# Nanobody mutants against divalent-cation tolerance protein CutA

Target, CutA from Kordiimonadales: MQDEDIVQIYMTTDSEDVAIHIATTLVNERLIACANLTSGTRSIYRWDGAIRLDREITIIMKTVKSSAEAAVARANELHTYEVPCIVTLDVTGGHAEYLKWVREQTVPVAVGS

Starting nanobody, numbered sequentially rather than by an antibody scheme: QVQLVESGGGLVQAGGSLRLSCAASGSTYRIHVMGWYRQAPGKQRELVAVINRYGDTIYADSVEGRSTISSDNAKNTVYLQLSSLKPEDTAVYYCNAGGRRYSPGEDGRAYWGQGTQVTVSS

This is the structural model for those sequences.
Amino acid sequence: MQDEDIVQIYMTTDSEDVAIHIATTLVNERLIACANLTSGTRSIYRWDGAIRLDREITIIMKTVKSSAEAAVARANELHTYEVPCIVTLDVTGGHAEYLKWVREQTVPVAVGS
Amino acid sequence: QVQLVESGGGLVQAGGSLRLSCAASGSTYRIHVMGWYRQAPGKQRELVAVINRYGDTIYADSVEGRSTISSDNAKNTVYLQLSSLKPEDTAVYYCNAGGRRYSPGEDGRAYWGQGTQVTVSS
Repeated sequence: MQDEDIVQIYMTTDSEDVAIHIATTLVNERLIACANLTSGTRSIYRWDGAIRLDREITIIMKTVKSSAEAAVARANELHTYEVPCIVTLDVTGGHAEYLKWVREQTVPVAVGS
Repeated sequence: QVQLVESGGGLVQAGGSLRLSCAASGSTYRIHVMGWYRQAPGKQRELVAVINRYGDTIYADSVEGRSTISSDNAKNTVYLQLSSLKPEDTAVYYCNAGGRRYSPGEDGRAYWGQGTQVTVSS
């Protein structure tokens, strides 16, 4: 994976206000290029022997590989969960001008300083 | 701590109906989801129905169309209405309550009632 490659960061929260705050902060700090927020997520999982059913906000962010670790760490600092769902996904391709725009909107991490 | 007390079990004829109740007490502000499970003799405990604080529900295939889970949030009580009962529905029915995983404090803990027996005769 090259440092200029694009990654998607998938995250969930239980509060739209927290989601907006995290997204806005990371865009302003140039750790991500953009965030898409979707309400109405149904979360289903097993915990402590029982099925849980909850509602969350899904946040999908785009950044470069070189910034992904810093973006995840910053999102975690602002998150209200003790162990939040924040995962990265490789972007294997896409619209060339869109991907170029993502690279332009993020603060590059110095390679090999 | 949360305590759960089930009621409403009993003996009922096939084709009949029964309403189970589960009242929660204690630190009920931690409860985000409640549900019903059942265990027949010699079988594993299985899901029956779940309801969350938003009113979203899940039903097991075996009871879909024959059951309704509902809640009275003012009383911290969840209900399971069972209809068109079959002998296969005979089991001990357990209430379950829990919070959200990864929330602060004890919010992830699950709580169980002691169970109420439902027996469906043919």

All structures and outcomes below were computed, not measured in an assay.

## CDR1 and CDR3 around target R52 and D54

With G98D+A110N, the binder was predicted to bind less tightly than the starting design. In CDR3, G98 had only grazed target R52, while A110 had rested against target D48 and hydrogen-bonded to it through its backbone. The mutant could not be placed reliably on the target. Either larger side chain may have crowded the loop, and the starting design remained the running best.

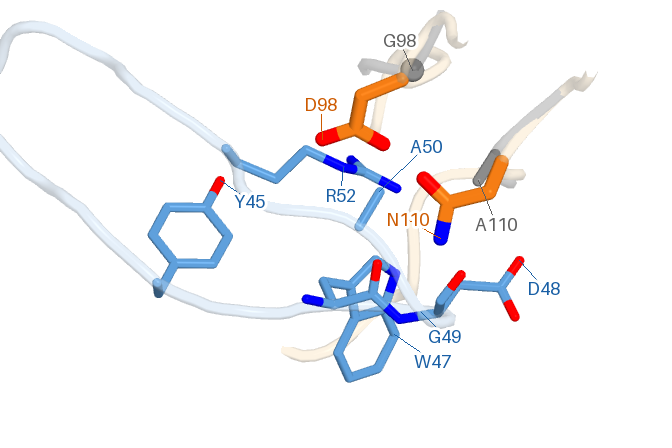
G98D+A110N near target D48 and R52, overlaid on the earlier pose, with old side chains gray, new ones orange and target residues blue. In every panel, a dashed line is a polar contact in that particular model; the text follows the consensus of the predictions, so the two can differ.

V33R+G108R pushed predicted binding downward. V33 in CDR1 had lain against target R52, and the backbone of G108 in CDR3 had hydrogen-bonded to target W47 and R52. No dependable pose emerged, but placing bulky positive side chains beside a target arginine plausibly caused crowding or repulsion.

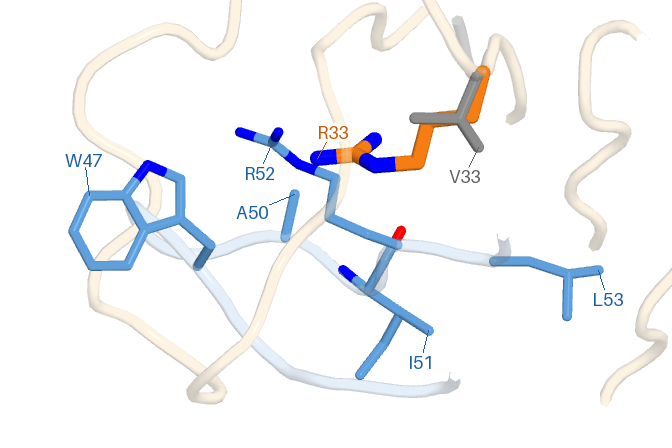
V33R near target I51, R52 and L53, overlaid on the earlier pose.

H32R+R101N seemed to enhance predicted affinity, and this mutant became the running best. H32 in CDR1 had made no lasting contact, whereas R32 formed salt bridges with target D14 and D54, which binder R100 now released. In CDR3, R101 had leaned on target Y45 and W47. The shorter N101 hydrogen-bonded to target D14, Y45 and D54 and sat against Y45 and Y81. Binder Y102 also gained contact with target Y45 and W47, and binder V50 with target L53. A positive charge and a neutral amide appeared to suit this acidic, tyrosine-flanked patch, although their shares could not be separated.

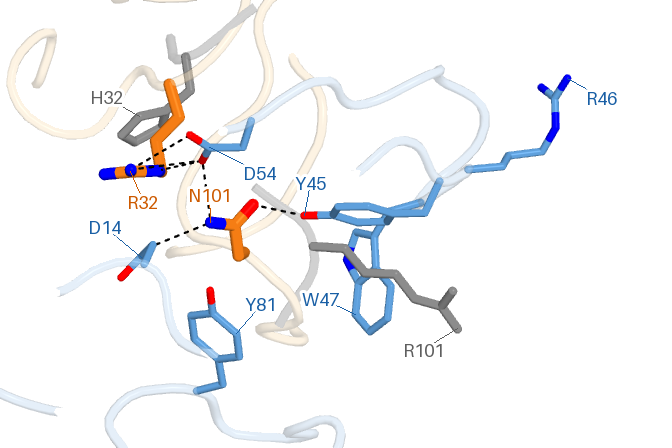
H32R+R101N with target D14, Y45, D54 and Y81.

## CDR2 and CDR3, from target I44 to E82

Computationally, the binder carrying I58T+R109K bound very unfavorably compared with the running best. I58 in CDR2 had made hydrophobic contact with target I44 and L53, while R109 in CDR3 had only brushed target D48 and R52. The mutant's placement was uncertain. A smaller, polar threonine may have covered the hydrophobic patch poorly, but neither change was tested alone.

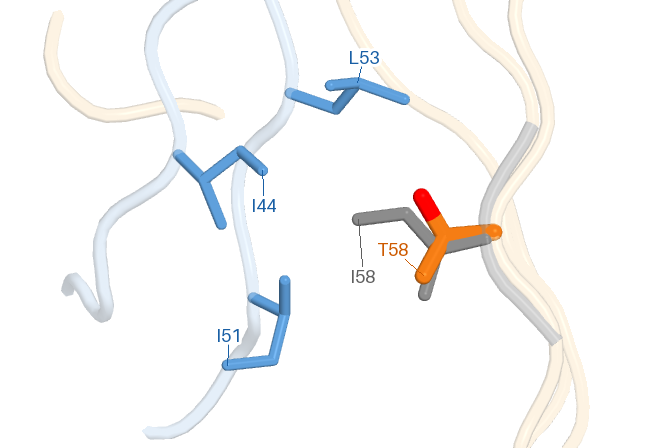
I58T beside target I44, I51 and L53, overlaid on the earlier pose.

With P104N+A110S, both in CDR3, the binder was predicted to bind much more tightly, and both changes were carried forward. P104 had rested on target E82 and V83. N104 stayed against E82 and hydrogen-bonded to it through its backbone, probably using the amide hydrogen that proline lacks. S110 retained alanine's contacts and added hydrogen bonds to target R52 and the backbone of target D48. Binder S103 also gained bonds to target W47 and E82, and binder N101 to target Y81. Together, the changes seemed to secure the loop with little added bulk.

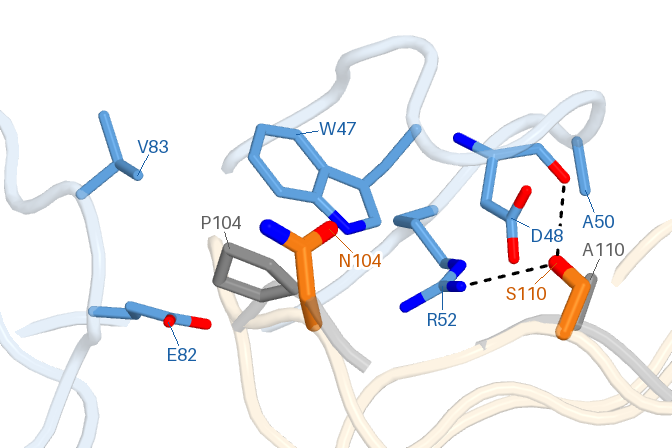
P104N+A110S with target D48, R52, E82 and V83.

S103M pushed predicted binding upward and joined the running best. Methionine preserved the backbone hydrogen bond to target W47 and traded serine's bond to the target E82 backbone for packing against target Y81 and E82. Binder N104 gained a side-chain bond to E82, while binder N101 lost its bond to Y81. The flexible, nonpolar side chain probably covered this surface better than serine could.

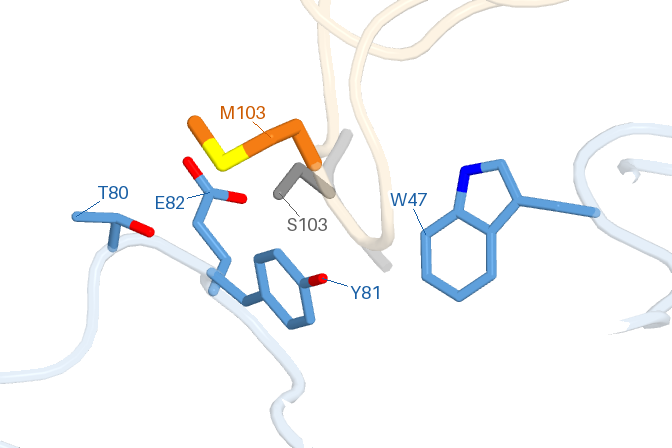
S103M with target W47, Y81 and E82.

N96I+N104R seemed to diminish predicted affinity sharply. At the base of CDR3, I96 settled against target A50, which N96 had scarcely reached. R104 lay along target Y81 and E82, but lost asparagine's hydrogen bonds to E82 and formed no salt bridge in exchange. Binder N101 also let go of target D14 and D54. The new packing apparently did not make up for the lost polar contacts.

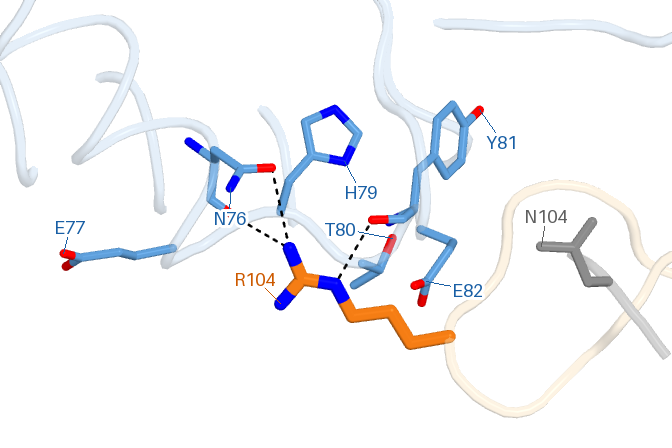
N104R near target T80, Y81 and E82, with the old binder overlaid on the new pose.

## The CDR loops around target Y45, D54 and R55

Computationally, the binder carrying D56W+Y102M fared far worse than the running best. D56 in CDR2 had formed salt bridges with target R42 and R55, and tryptophan replaced these with packing alone. M102 in CDR3 still met target Y45, W47 and Y81, but lost tyrosine's packing and backbone pairing with target V83. Binder N101 also lost its bond to target D14. The missing charge, the missing ring or both could have been responsible.

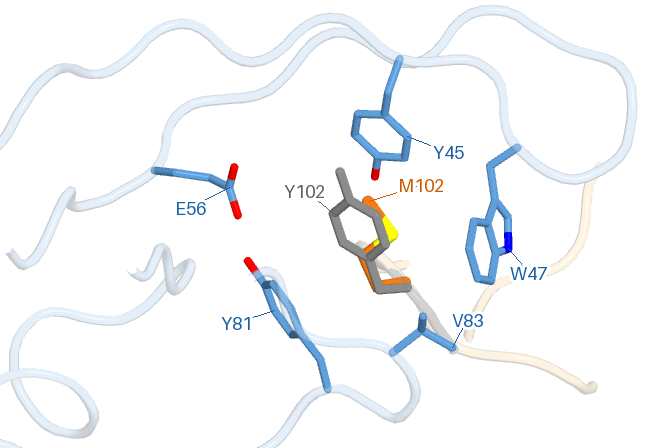
Y102M among target Y45, W47, Y81 and V83.

With N101Y+M103H, the binder was predicted to bind much less tightly. Y101 reached target S43 and E56 and hydrogen-bonded to the latter, but gave up asparagine's bonds to target D14, Y45 and D54. H103 held its backbone bond to target W47 but no longer lay against target Y81, and binder R32 lost its salt bridge with target D14. The tyrosine may have been too large for the polar site that asparagine had filled.

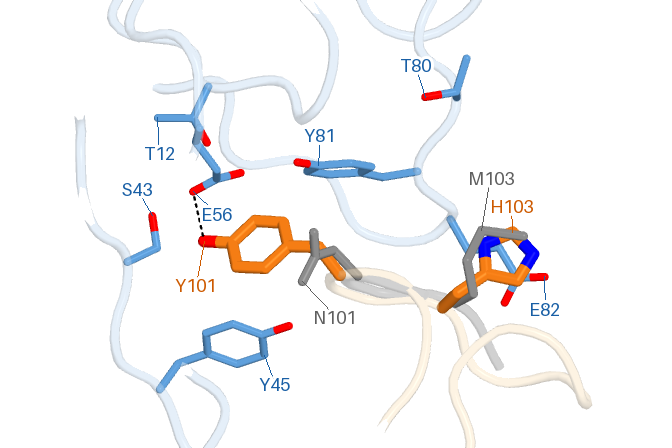
N101Y+M103H with target S43, Y45, E56, Y81 and E82.

D56Q+N101S pushed predicted binding steeply downward. Neutral Q56 touched target R42 and L53, but could not reproduce the salt bridges with target R42 and R55. S101 still hydrogen-bonded to target Y45 and D54, yet lost the bond to target D14 and asparagine's close packing. Polarity alone seemed insufficient, with charge probably mattering at binder position 56 and reach at 101.

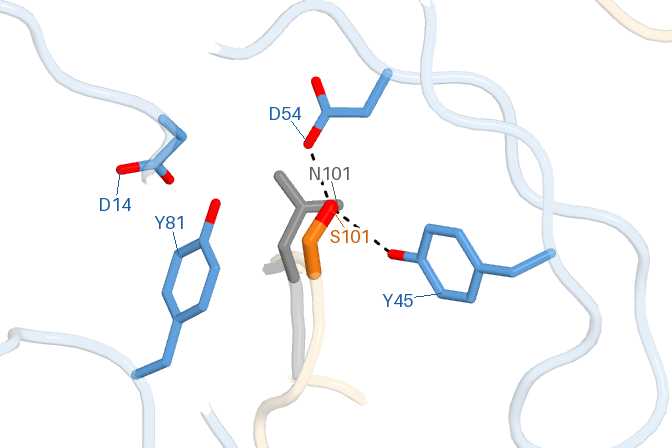
N101S with target D14, Y45, D54 and Y81.

R32T+Y54N seemed to diminish predicted affinity greatly. The short, uncharged T32 barely reached target D54 and lost arginine's salt bridges with target D14 and D54. In CDR2, N54 stayed against target R55, as tyrosine had. Binder R100 regained its salt bridge with target D54, but binder N101 lost its hydrogen bonds to target D14, Y45 and D54. This suggested that the polar network depended on R32, Y54 or both.

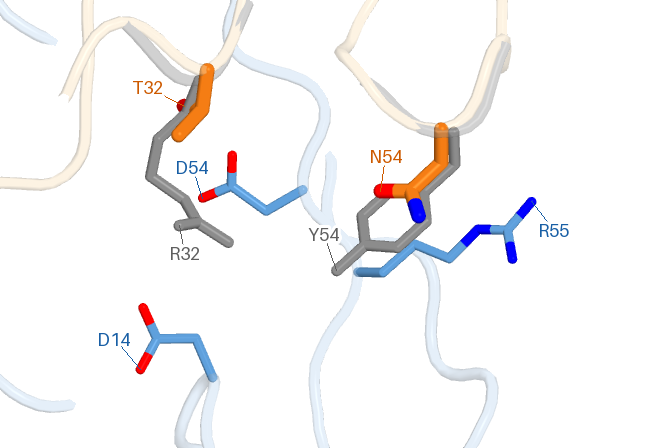
R32T+Y54N with target D14, D54 and R55.

## CDR2 and CDR3 along the target's R52–R55 strand

Computationally, the binder carrying G98L bound very unfavorably compared with the running best. Glycine had made only glancing contact with target R52, yet leucine alone left the complex without a reliable pose. This CDR3 position probably had little room for a side chain, or needed glycine's backbone freedom.

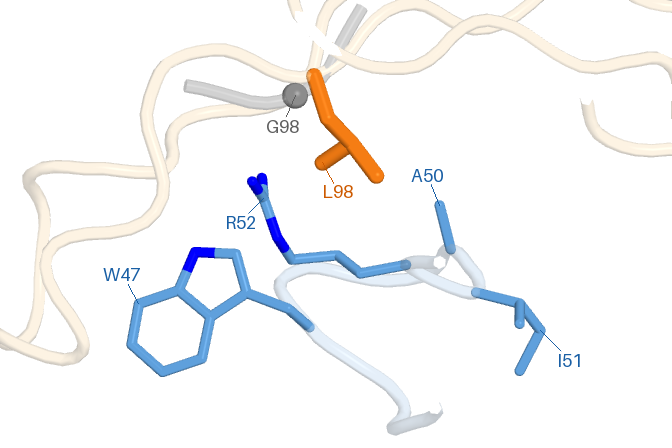
G98L near target W47, A50 and R52.

With G98S+G108D, the binder was predicted to bind far less tightly. Locally, contacts were gained: S98 touched and hydrogen-bonded to target R52, and D108 added a backbone bond to target W47 while keeping the one to R52. However, binder N101 lost its hold on target D14 and D54. Replacing the glycines may have shifted CDR3 at the expense of that site.

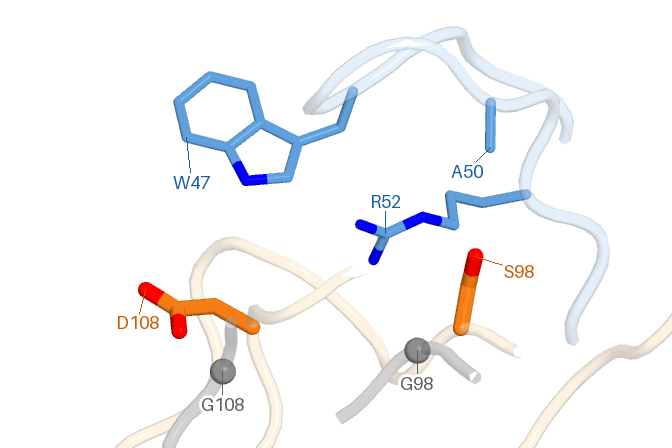
G98S+G108D with target W47, A50 and R52.

N52I pushed predicted binding sharply downward. N52 in CDR2 had nestled against target L53 and hydrogen-bonded to its backbone. Isoleucine's side chain could not make that bond, and no trustworthy pose was found. Despite the neighboring leucine, the position appeared to need a polar partner for the strand's backbone.

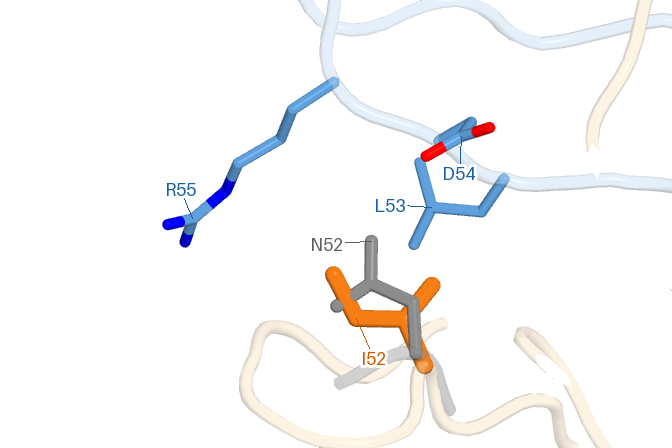
N52I beside target L53, D54 and R55.

N101D+Y102N seemed to diminish predicted affinity markedly. D101 kept only target Y45 as a partner, plausibly because target D14 and D54 repelled its negative charge. N102 touched only target Y81, losing tyrosine's packing on target Y45, W47 and V83 and its backbone pairing with E82 and V83. Binder R32 also parted from target D14, and binder M103 from target W47 and Y81.

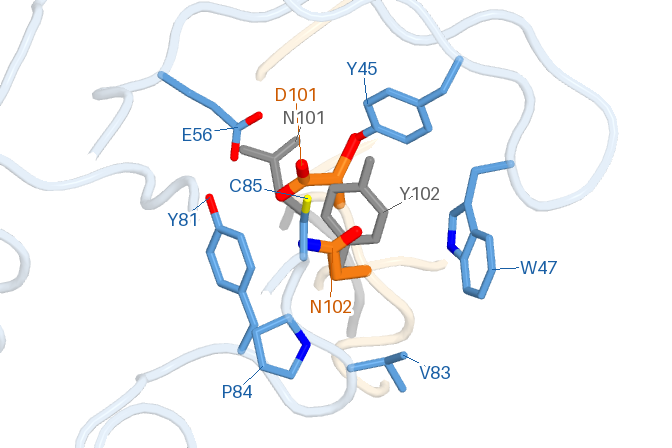
N101D+Y102N with target Y45, W47, Y81 and V83.

Computationally, the binder carrying R109L bound unfavorably compared with the running best. Arginine and leucine alike only skimmed target D48 and R52, so the contacts did not explain the decline.

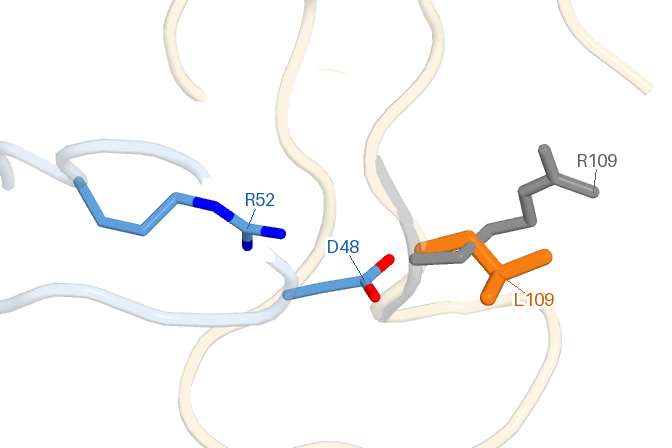
R109L near target D48 and R52.

With G99D+R109Y, the binder was predicted to bind much less tightly. In the running best, G99 had lain at the margin of target R52, and R109 at the margins of target D48 and R52. The mutant had no dependable pose. Losing a CDR3 glycine may have strained the loop, although the tyrosine could also have contributed.

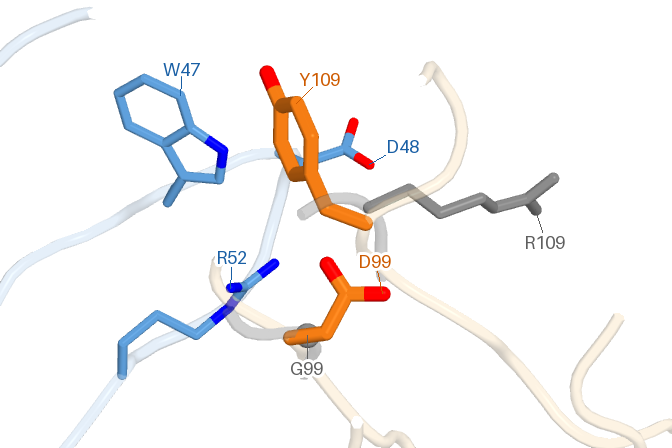
G99D+R109Y near target W47, D48 and R52, overlaid on the earlier pose.

Y54E pushed predicted binding strongly downward. Glutamate lay against target R55, as tyrosine had, but formed no salt bridge. Binder R32 lost its salt bridge with target D54, and binder N101 lost its bond to target D14 and its packing on Y45, although it gained a bond to target Y81. As with asparagine at this position, touching R55 seemed insufficient without the aromatic ring.

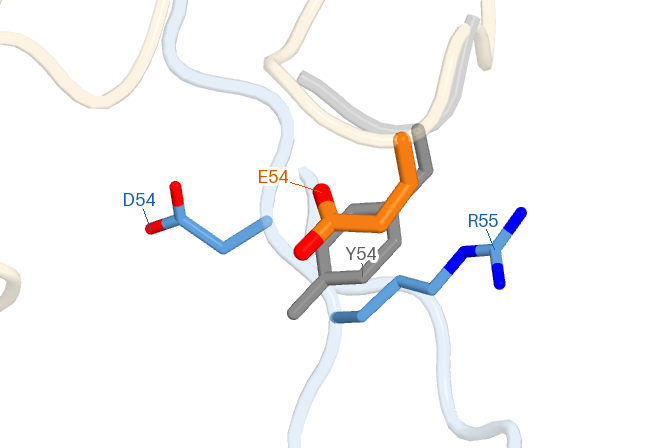
Y54E beside target D54 and R55.

## The whole interface

The best design overall carried H32R+R101N+S103M+P104N+A110S. It had a confidently modelled interface and was predicted to bind far more tightly than the starting nanobody.

Final sequence: QVQLVESGGGLVQAGGSLRLSCAASGSTYRIRVMGWYRQAPGKQRELVAVINRYGDTIYADSVEGRSTISSDNAKNTVYLQLSSLKPEDTAVYYCNAGGRNYMNGEDGRSYWGQGTQVTVSS

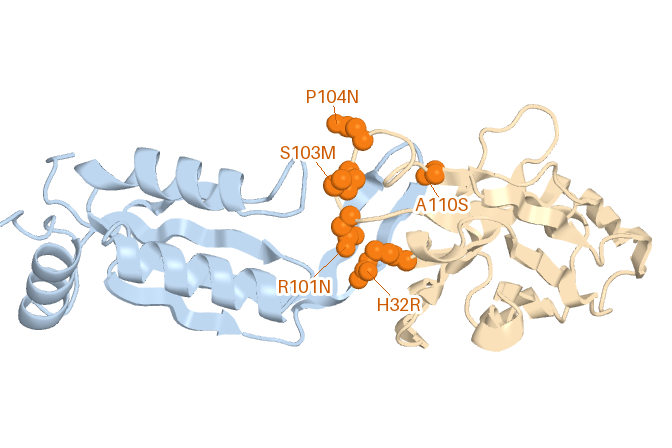
The final complex, with the target pale blue, the binder pale orange and side chains that differ from the start as orange spheres.

The predictions favored a binder that met target D14 and D54 with a long positive side chain at 32 and a neutral amide at 101. Further along CDR3, they favored an aromatic residue at 102 among target Y45, W47, Y81 and V83, and a flexible nonpolar one at 103 against target Y81 and E82. Small hydrogen-bonding residues suited 104, at target E82, and 110, at target D48 and R52.

In CDR2, the favored design offered asparagine at 52 to the target L53 backbone and tyrosine at 54 to target R55. It placed an acid at 56 between target R42 and R55, and a hydrophobic residue at 58 over target I44 and L53. Binder V33 rested on target R52, and framework Y37 bonded to the target I51 backbone. Only positions 52, 54, 98, 103 and 109 were changed singly, so the other preferences were less certain.

The predictions argued against replacing the binder's glycines at 98, 99 and 108 or its arginine at 109, removing the charges at 32 and 56, or placing an acid at 54 or 101. They also disfavored changes that gained local contacts while loosening binder N101 from target D14 and D54.